User: How does a nanobody grip a site made mostly of loops, where greasy and aromatic side chains lie among charges and exposed backbone? The target is a cupin type-2 domain-containing protein.

Target sequence: MTTPPVTDLAAELREVTAHWTPRVVGRVNDQYVKVAKLLGELTWHAHDAEDEMFLVVSGRLRIQLPDDQEVVLGPGQFHVVPRGVRHNPVADEEVEIVLIETVTTAHTGDVVVPGTVPVERQAGDFR

Starting nanobody: QVQLVESGGGLVQAGGSLRLSCTASGYSVSLIIMAWYRQAPGKERELVAAIFIKGSIHYADSVKGRFTISRDNTKNTVSLQMDSLKPEDTAVYYCNAIVWDEDGGEPEGFWGQGTQVTVSS

This is the structural model for those sequences.
């Protein structure tokens, strides 16, 4: 058994070529660790089945929330958007972030998903 | 699925102009962001300009005032007007689209094949 390599977030972020296109860089249990670059905004959305953590590595991220609420994140800060909560992340200038969010897994019942495969063997999602 | 086709590249003398076009096809959801990136030999791919779904626009500092991005929704086309071209603008230019299905997927990025822009001094 070999020790997994150390992940350098700055190095992994340099491999991100497009904004809003997360790169999986690790996994802890049934959670992916992803990095991304954001600029501008997509649209208001919610994730029905999963919480989502936004952690800022560099820059500044605004996350618009219901009832005219907003959180502002700088380097070293994070916010967890609970499942079902509509939100709109906005980056007025480029921001580099870590995301933590659930892999799709079948823990019971009749659906089997990649969450049970080793990180190095996921179907092209992780390098 | 989504296909992006760039056109308009070529050779031009410094101070000249080119207009790049990118036509998107094969998608059934709204495009969210359309952008132009470029990659010069030996350098990393960099964002040149982006137009967001609400119409706001971002430019790289190196092209502000010289390049203009625009979108024609009737032709499903994004264009990059490049004026006052300099030799350092020489690169392969790539169209990028970020597409998101509000039914719960993550945003997905698509790339064109690239078009060469060469600016001679």

Model: It has to cover the nonpolar surfaces without burying polar groups unpartnered. All structures and outcomes here are computed predictions, untested by experiment. Numbering runs sequentially along each chain, not by an antibody scheme. Mutations are always in the nanobody, and each candidate is compared with the parent, the best design so far.

User: In CDR2, Phe52 rests on target Gly40. In CDR3, Gly105 has no steady contact and Pro107 meets target Leu42. Is Phe52→Tyr + Gly105→Leu + Pro107→Leu predicted to be deleterious to binding?

Model: No, it is predicted to be highly advantageous, and becomes the parent. Tyr52 covers target Leu39 and Gly40 and hydrogen-bonds to the Leu39 backbone. Leu107 spans target Trp20 and Leu42, while Leu105 only grazes the target. The pose shifts, bringing binder Ile98 onto Trp20 and adding contacts with target Thr43. Extra nonpolar burial and hydrogen bonding plausibly help, though no single mutation can be credited.

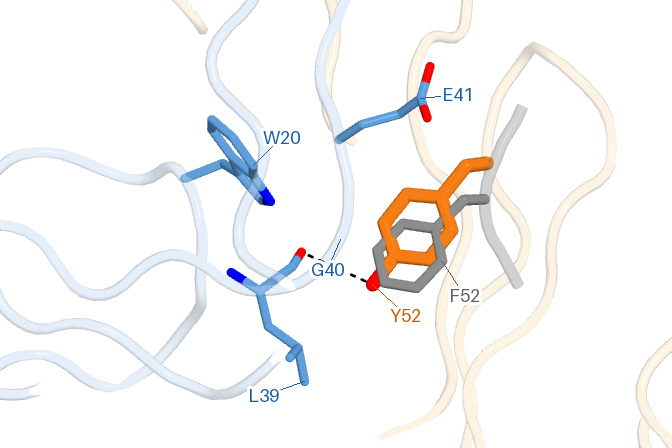
Phe52→Tyr near target Leu39 and Gly40, with the old side chain gray, the new one orange and target residues blue. Throughout, dashed lines are the polar contacts of just the one model drawn; the text follows the consensus of the predictions, so the two can differ.

User: Tyr52 holds target Leu39 and Gly40, Ile98 lies against target Trp20, and Asp103 has no steady partner. Is Tyr52→His + Ile98→Asp + Asp103→Thr an upgrade?

Model: No, it's a large predicted downgrade, with no reliable pose. Aspartate would put a charge against the tryptophan ring, and histidine has less reach than tyrosine. Either could be costly.

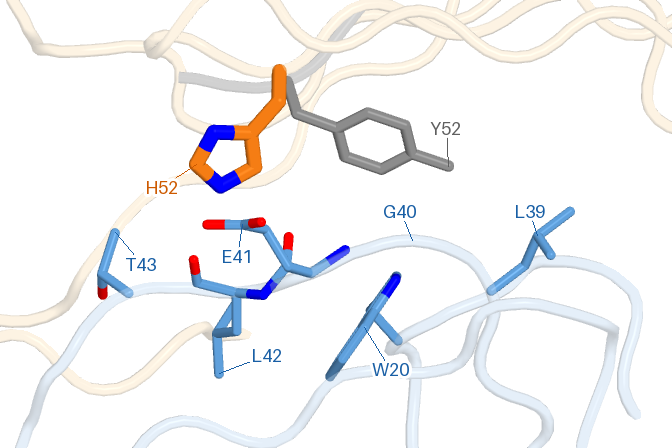
Tyr52→His, overlaid on the parent's pose, near target Leu39, Gly40 and Glu41.

User: Ile33 in CDR1 touches target Trp20. Trp100 contacts target Leu42, His45 and His47 and hydrogen-bonds to Thr43. Tighter or looser after Ile33→Tyr + Trp100→Ser?

Model: Neither, really, in the prediction, so the parent stays. Ser100 makes no lasting contact, but Tyr33 reaches both Trp20 and Leu42. The pose shifts, and binder Glu106 loses its salt bridge to target Lys34. Gains may offset losses, and the bulky Trp100 appears replaceable in this setting.

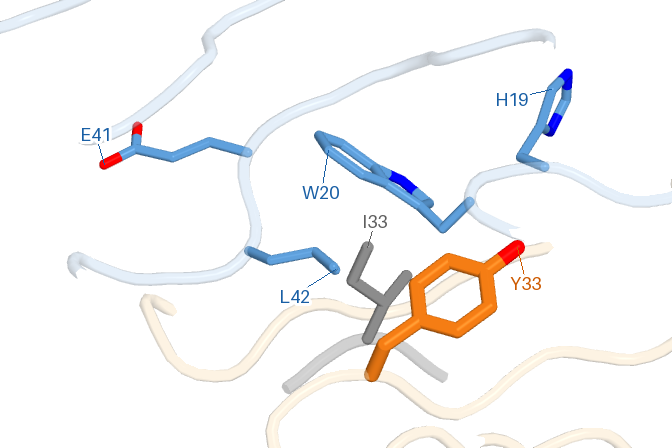
Ile33→Tyr beside target Trp20 and Leu42.

User: Ile33 and Leu107 both touch target Trp20, and Leu107 also meets Leu42. Suppose Ile33→Lys + Leu107→Thr were introduced. What would happen to binding?

Model: It is predicted to weaken sharply, and no convincing complex forms. A charge and a short polar side chain probably make poor cover for this hydrophobic patch.

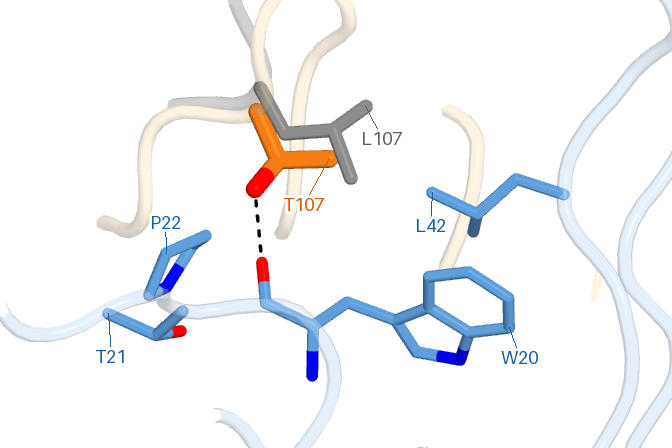
Leu107→Thr near target Trp20 and Leu42.

User: Trp100 still meets target Leu42, Thr43, His45 and His47, while Gly109 has no steady contact. Is Trp100→Leu + Gly109→Ala deleterious?

Model: No, it is predicted to be advantageous, and this candidate becomes the parent. Leu100 keeps only His45, and Ala109 brushes target Thr21. In the shifted pose, binder Ile32 gains Leu42, Arg45 hydrogen-bonds to target Thr17, and Leu105 settles against target Asp48. Leu107 leaves Trp20 and the Glu106 salt bridge goes. A smaller residue at 100 may let the nanobody seat better, or alanine may steady the loop.

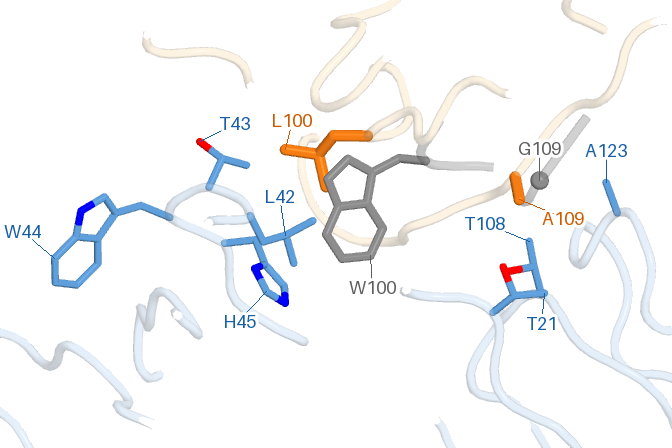
Trp100→Leu + Gly109→Ala, with target Thr21, Leu42, Thr43 and His45.

User: Ile98 sits on target Trp20, Gly104 skims target His45 and Ala46, and Glu108 has no steady partner. Is Ile98→Val + Gly104→Thr + Glu108→Asp an upgrade over this parent?

Model: No, it's a predicted downgrade. Val98 still reaches Trp20, but Thr104 and Asp108 hold nothing, and the pose moves so that Leu105 loses target Asp48. Replacing a flexible glycine with branched threonine may reshape the loop, although the other mutations could contribute.

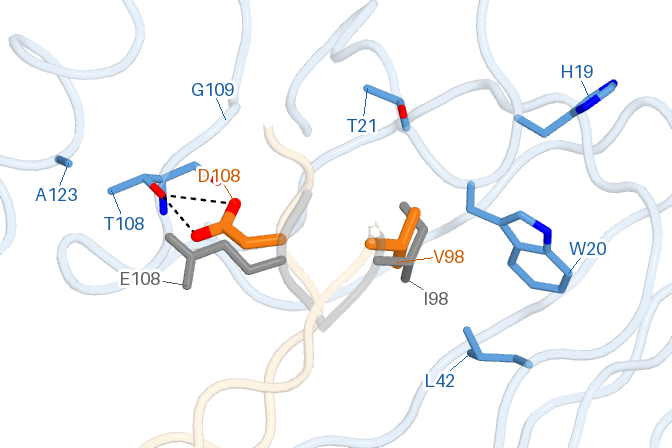
Ile98→Val + Glu108→Asp, with target Trp20, Thr21 and Leu42.

User: Neither Val99 nor Glu108 touches the target steadily. Tighter or looser after Val99→Leu + Glu108→Asp?

Model: Much looser, by prediction. The pose shifts, yet neither new residue engages the target, so the contacts don't explain the loss. These positions may help set the shape of CDR3.

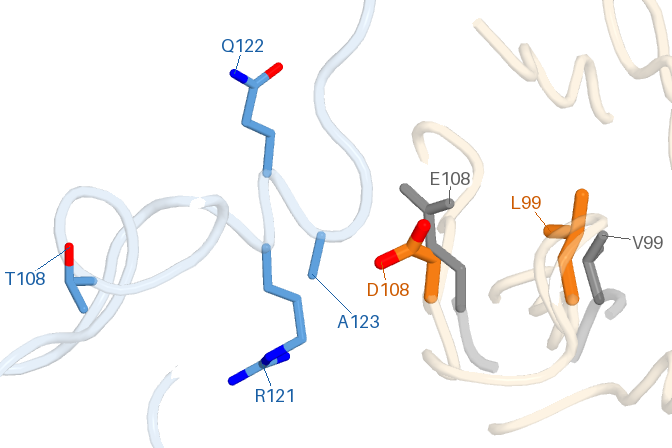
Val99→Leu + Glu108→Asp, with target Thr108, Arg121 and Ala123.

User: Ile32 lies against target Leu42 and Thr43, Leu107 against Leu42, and Glu108 is unpartnered. Suppose Ile32→Leu + Leu107→Ala + Glu108→Asp were introduced. What then?

Model: Predicted binding falls steeply, with no trustworthy pose. Both of Leu42's partners change at once, one in branching and one in size, which probably uncovers it. Asp108, common to the previous two candidates, is also suspect.

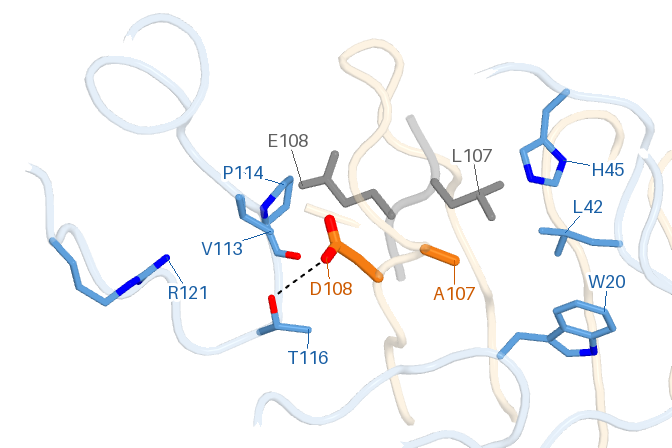
Leu107→Ala + Glu108→Asp, with target Trp20, Leu42 and His45.

User: Tyr52 holds target Leu39 and Gly40, Leu100 touches target His45, and Asp101 has no steady contact. Is Tyr52→Gln + Leu100→Lys + Asp101→Asn deleterious?

Model: Yes, it is predicted to be severely deleterious, and the nanobody cannot be placed with confidence. Glutamine can hydrogen-bond but lacks a flat ring for packing, and lysine brings a charge where leucine met His45. Both may hurt.

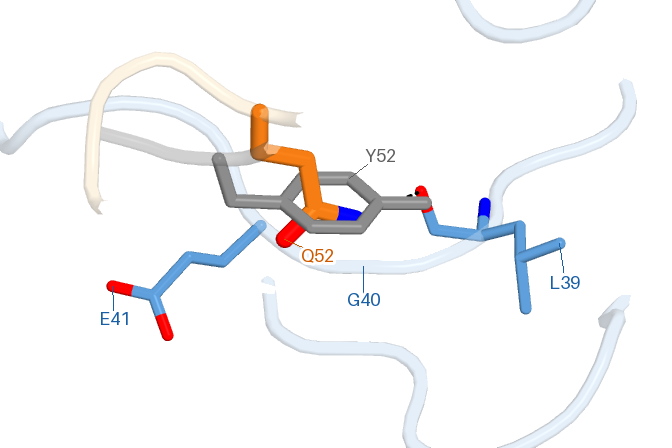
Tyr52→Gln near target Leu39, Gly40 and Glu41.

User: What about Ile98, on target Trp20, and the unpartnered Glu108? Is Ile98→Tyr + Glu108→Asn an upgrade?

Model: No, it's a major predicted downgrade, without a dependable pose. Tyrosine may be too bulky for a space that isoleucine or valine can occupy, though losing Glu108 could matter too.

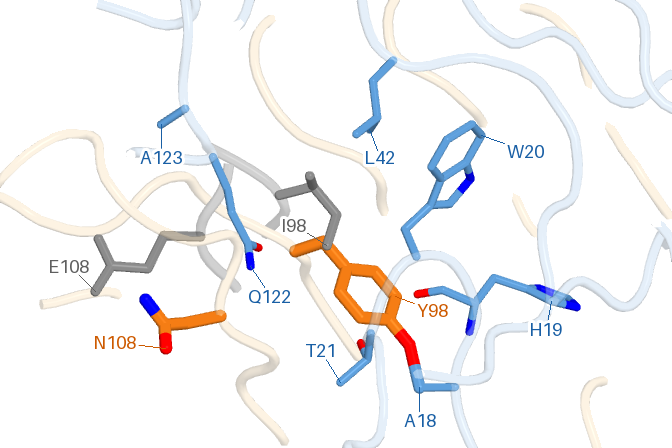
Ile98→Tyr + Glu108→Asn, with target His19, Trp20 and Leu42.

User: Leu100 meets target His45, Asp101 holds nothing steadily, and Ala109 grazes target Thr21. Tighter or looser after Leu100→Ser + Asp101→Ser + Ala109→Gly?

Model: Far looser is the prediction, and no clear pose emerges. Serine at 100 is tolerated alongside Tyr33 in an earlier candidate, so it is not always harmful. Here, lost packing may combine with a floppier loop.

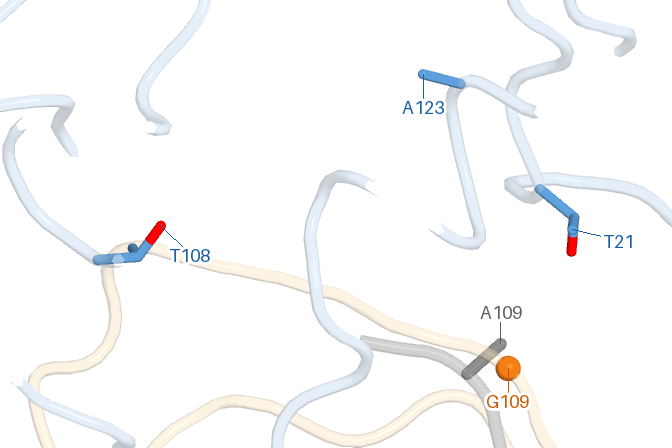
Ala109→Gly near target Thr21.

User: Ile32 covers target Leu42 and Thr43, while Phe110 has no steady target contact. Suppose Ile32→Trp + Phe110→Met were introduced. How would binding respond?

Model: It is expected to weaken greatly. Trp32 keeps only Thr43, and Met110 makes no lasting contact. Binder Ile33 picks up Leu42, but Tyr52 loses its packing on target Leu39 and Gly40, and Arg45 its bond to target Thr17. The large indole may lever the nanobody out of position.

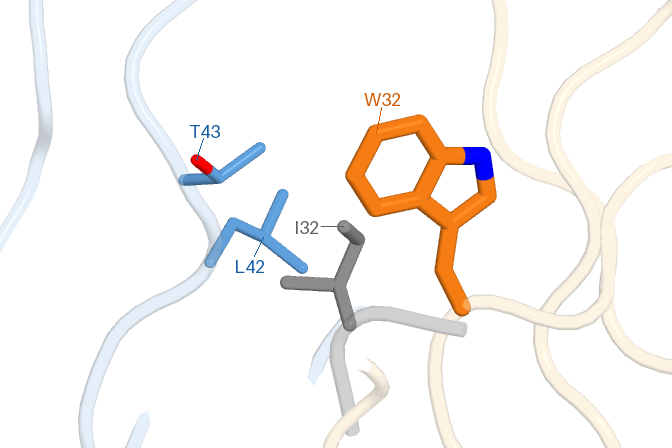
Ile32→Trp beside target Leu42 and Thr43.

User: Tyr52 packs against target Leu39 and Gly40 and bonds to the Leu39 backbone, while Glu108 has no partner. Is Tyr52→Phe + Glu108→Ser deleterious?

Model: Yes, it is predicted to be deleterious. Phe52 keeps both packing contacts in a shifted pose, but the hydrogen bond is gone. That suggests the hydroxyl is useful, although Glu108 changes too, and every candidate replacing it fares worse.

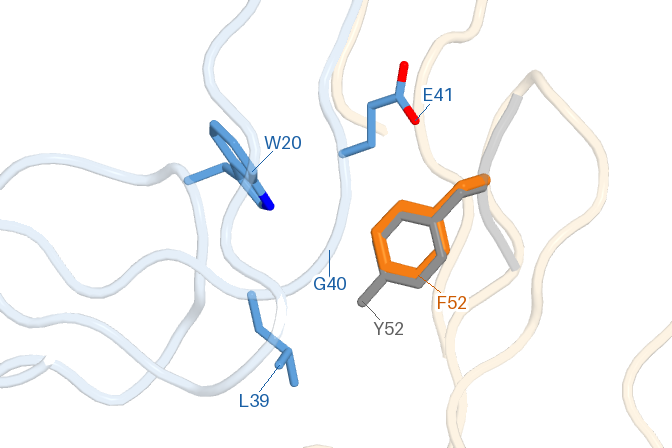
Tyr52→Phe beside target Leu39 and Gly40.

User: Gly104 skims target His45 and Ala46. Leu105 touches target Asp48 and makes a backbone hydrogen bond to His47, and Leu107 covers target Leu42. Is Gly104→Pro + Leu105→Lys + Leu107→Ala an upgrade?

Model: No, it's a steep predicted downgrade, with no credible pose. Lysine might seem a match for Asp48, but proline restricts the neighboring backbone and alanine removes cover from Leu42, which could outweigh any attraction.

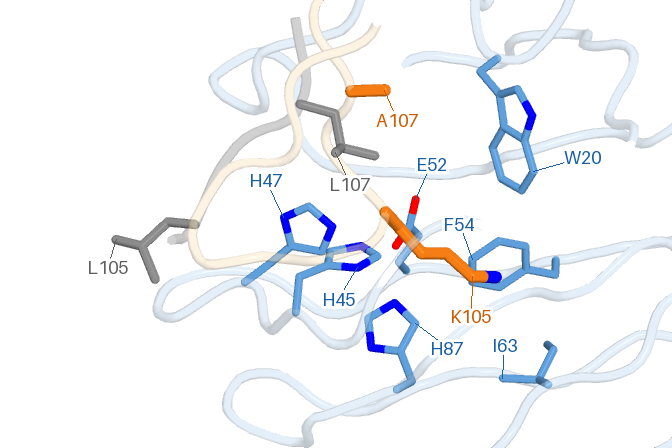
Leu105→Lys + Leu107→Ala, overlaid on the parent's pose, with target Trp20, His45 and His47.

User: Asp101 has no steady contact, and Ala109 just reaches target Thr21. Tighter or looser after Asp101→Lys + Ala109→His?

Model: Much looser, as modelled. His109 packs against target Trp20 and Thr21 and hydrogen-bonds to Thr21 and the backbone of His19 and Trp20, while Lys101 finds no partner. But the pose shifts, pulling binder Ile32 off Leu42 and Thr43, and Ile33 off Trp20. The new bonds seem to come at the expense of CDR1 packing, and the charge reversal may add to the cost.

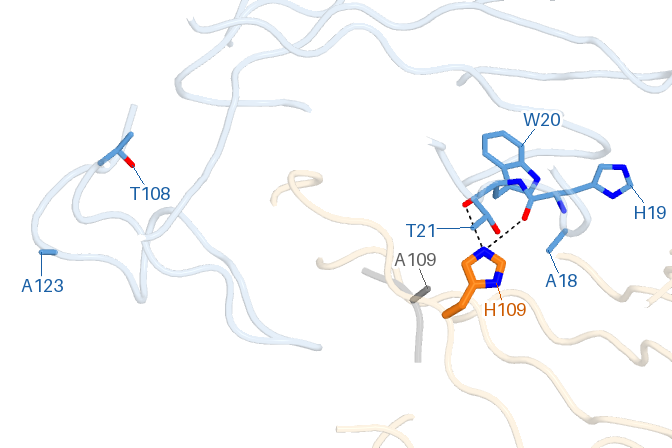
Ala109→His beside target His19, Trp20 and Thr21.

User: Which design comes out best overall?

Model: The one carrying Phe52→Tyr + Trp100→Leu + Gly105→Leu + Pro107→Leu + Gly109→Ala. It is predicted to bind far better than the start, with a confidently modelled interface.

Final nanobody: QVQLVESGGGLVQAGGSLRLSCTASGYSVSLIIMAWYRQAPGKERELVAAIYIKGSIHYADSVKGRFTISRDNTKNTVSLQMDSLKPEDTAVYYCNAIVLDEDGLELEAFWGQGTQVTVSS

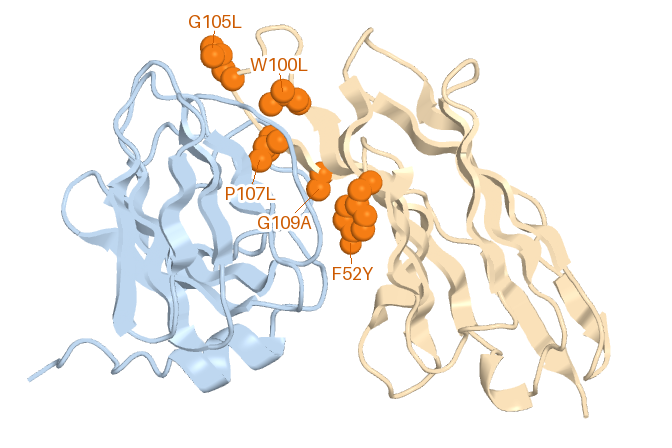
The whole final complex, with the target pale blue, the nanobody pale orange and the mutated side chains as orange spheres.

User: So what does this target want from a binder?

Model: The predictions favor medium-sized hydrophobic side chains around target Trp20 and Leu42: Ile33 and Ile98 on the first, Ile32 and Leu107 on the second. They favor tyrosine at 52, offering target Leu39 both a ring and a hydrogen bond, with Leu100 on target His45 and Leu105 beside His47 and Asp48. Around these, binder Lys54 pairs with target Glu41 and His58 covers Leu39, while framework Tyr37, Arg45, Leu47 and Trp111 hold the target's Thr17 to His19 stretch.

The predictions disfavor charges at 33 or 98, shrinking Leu107, and large rings at 32, 98 or 109. They also suggest leaving Val99, Asp101, Gly104 and Glu108 alone, despite their sparse contacts. Because every candidate combines mutations, these preferences for individual positions remain inferences.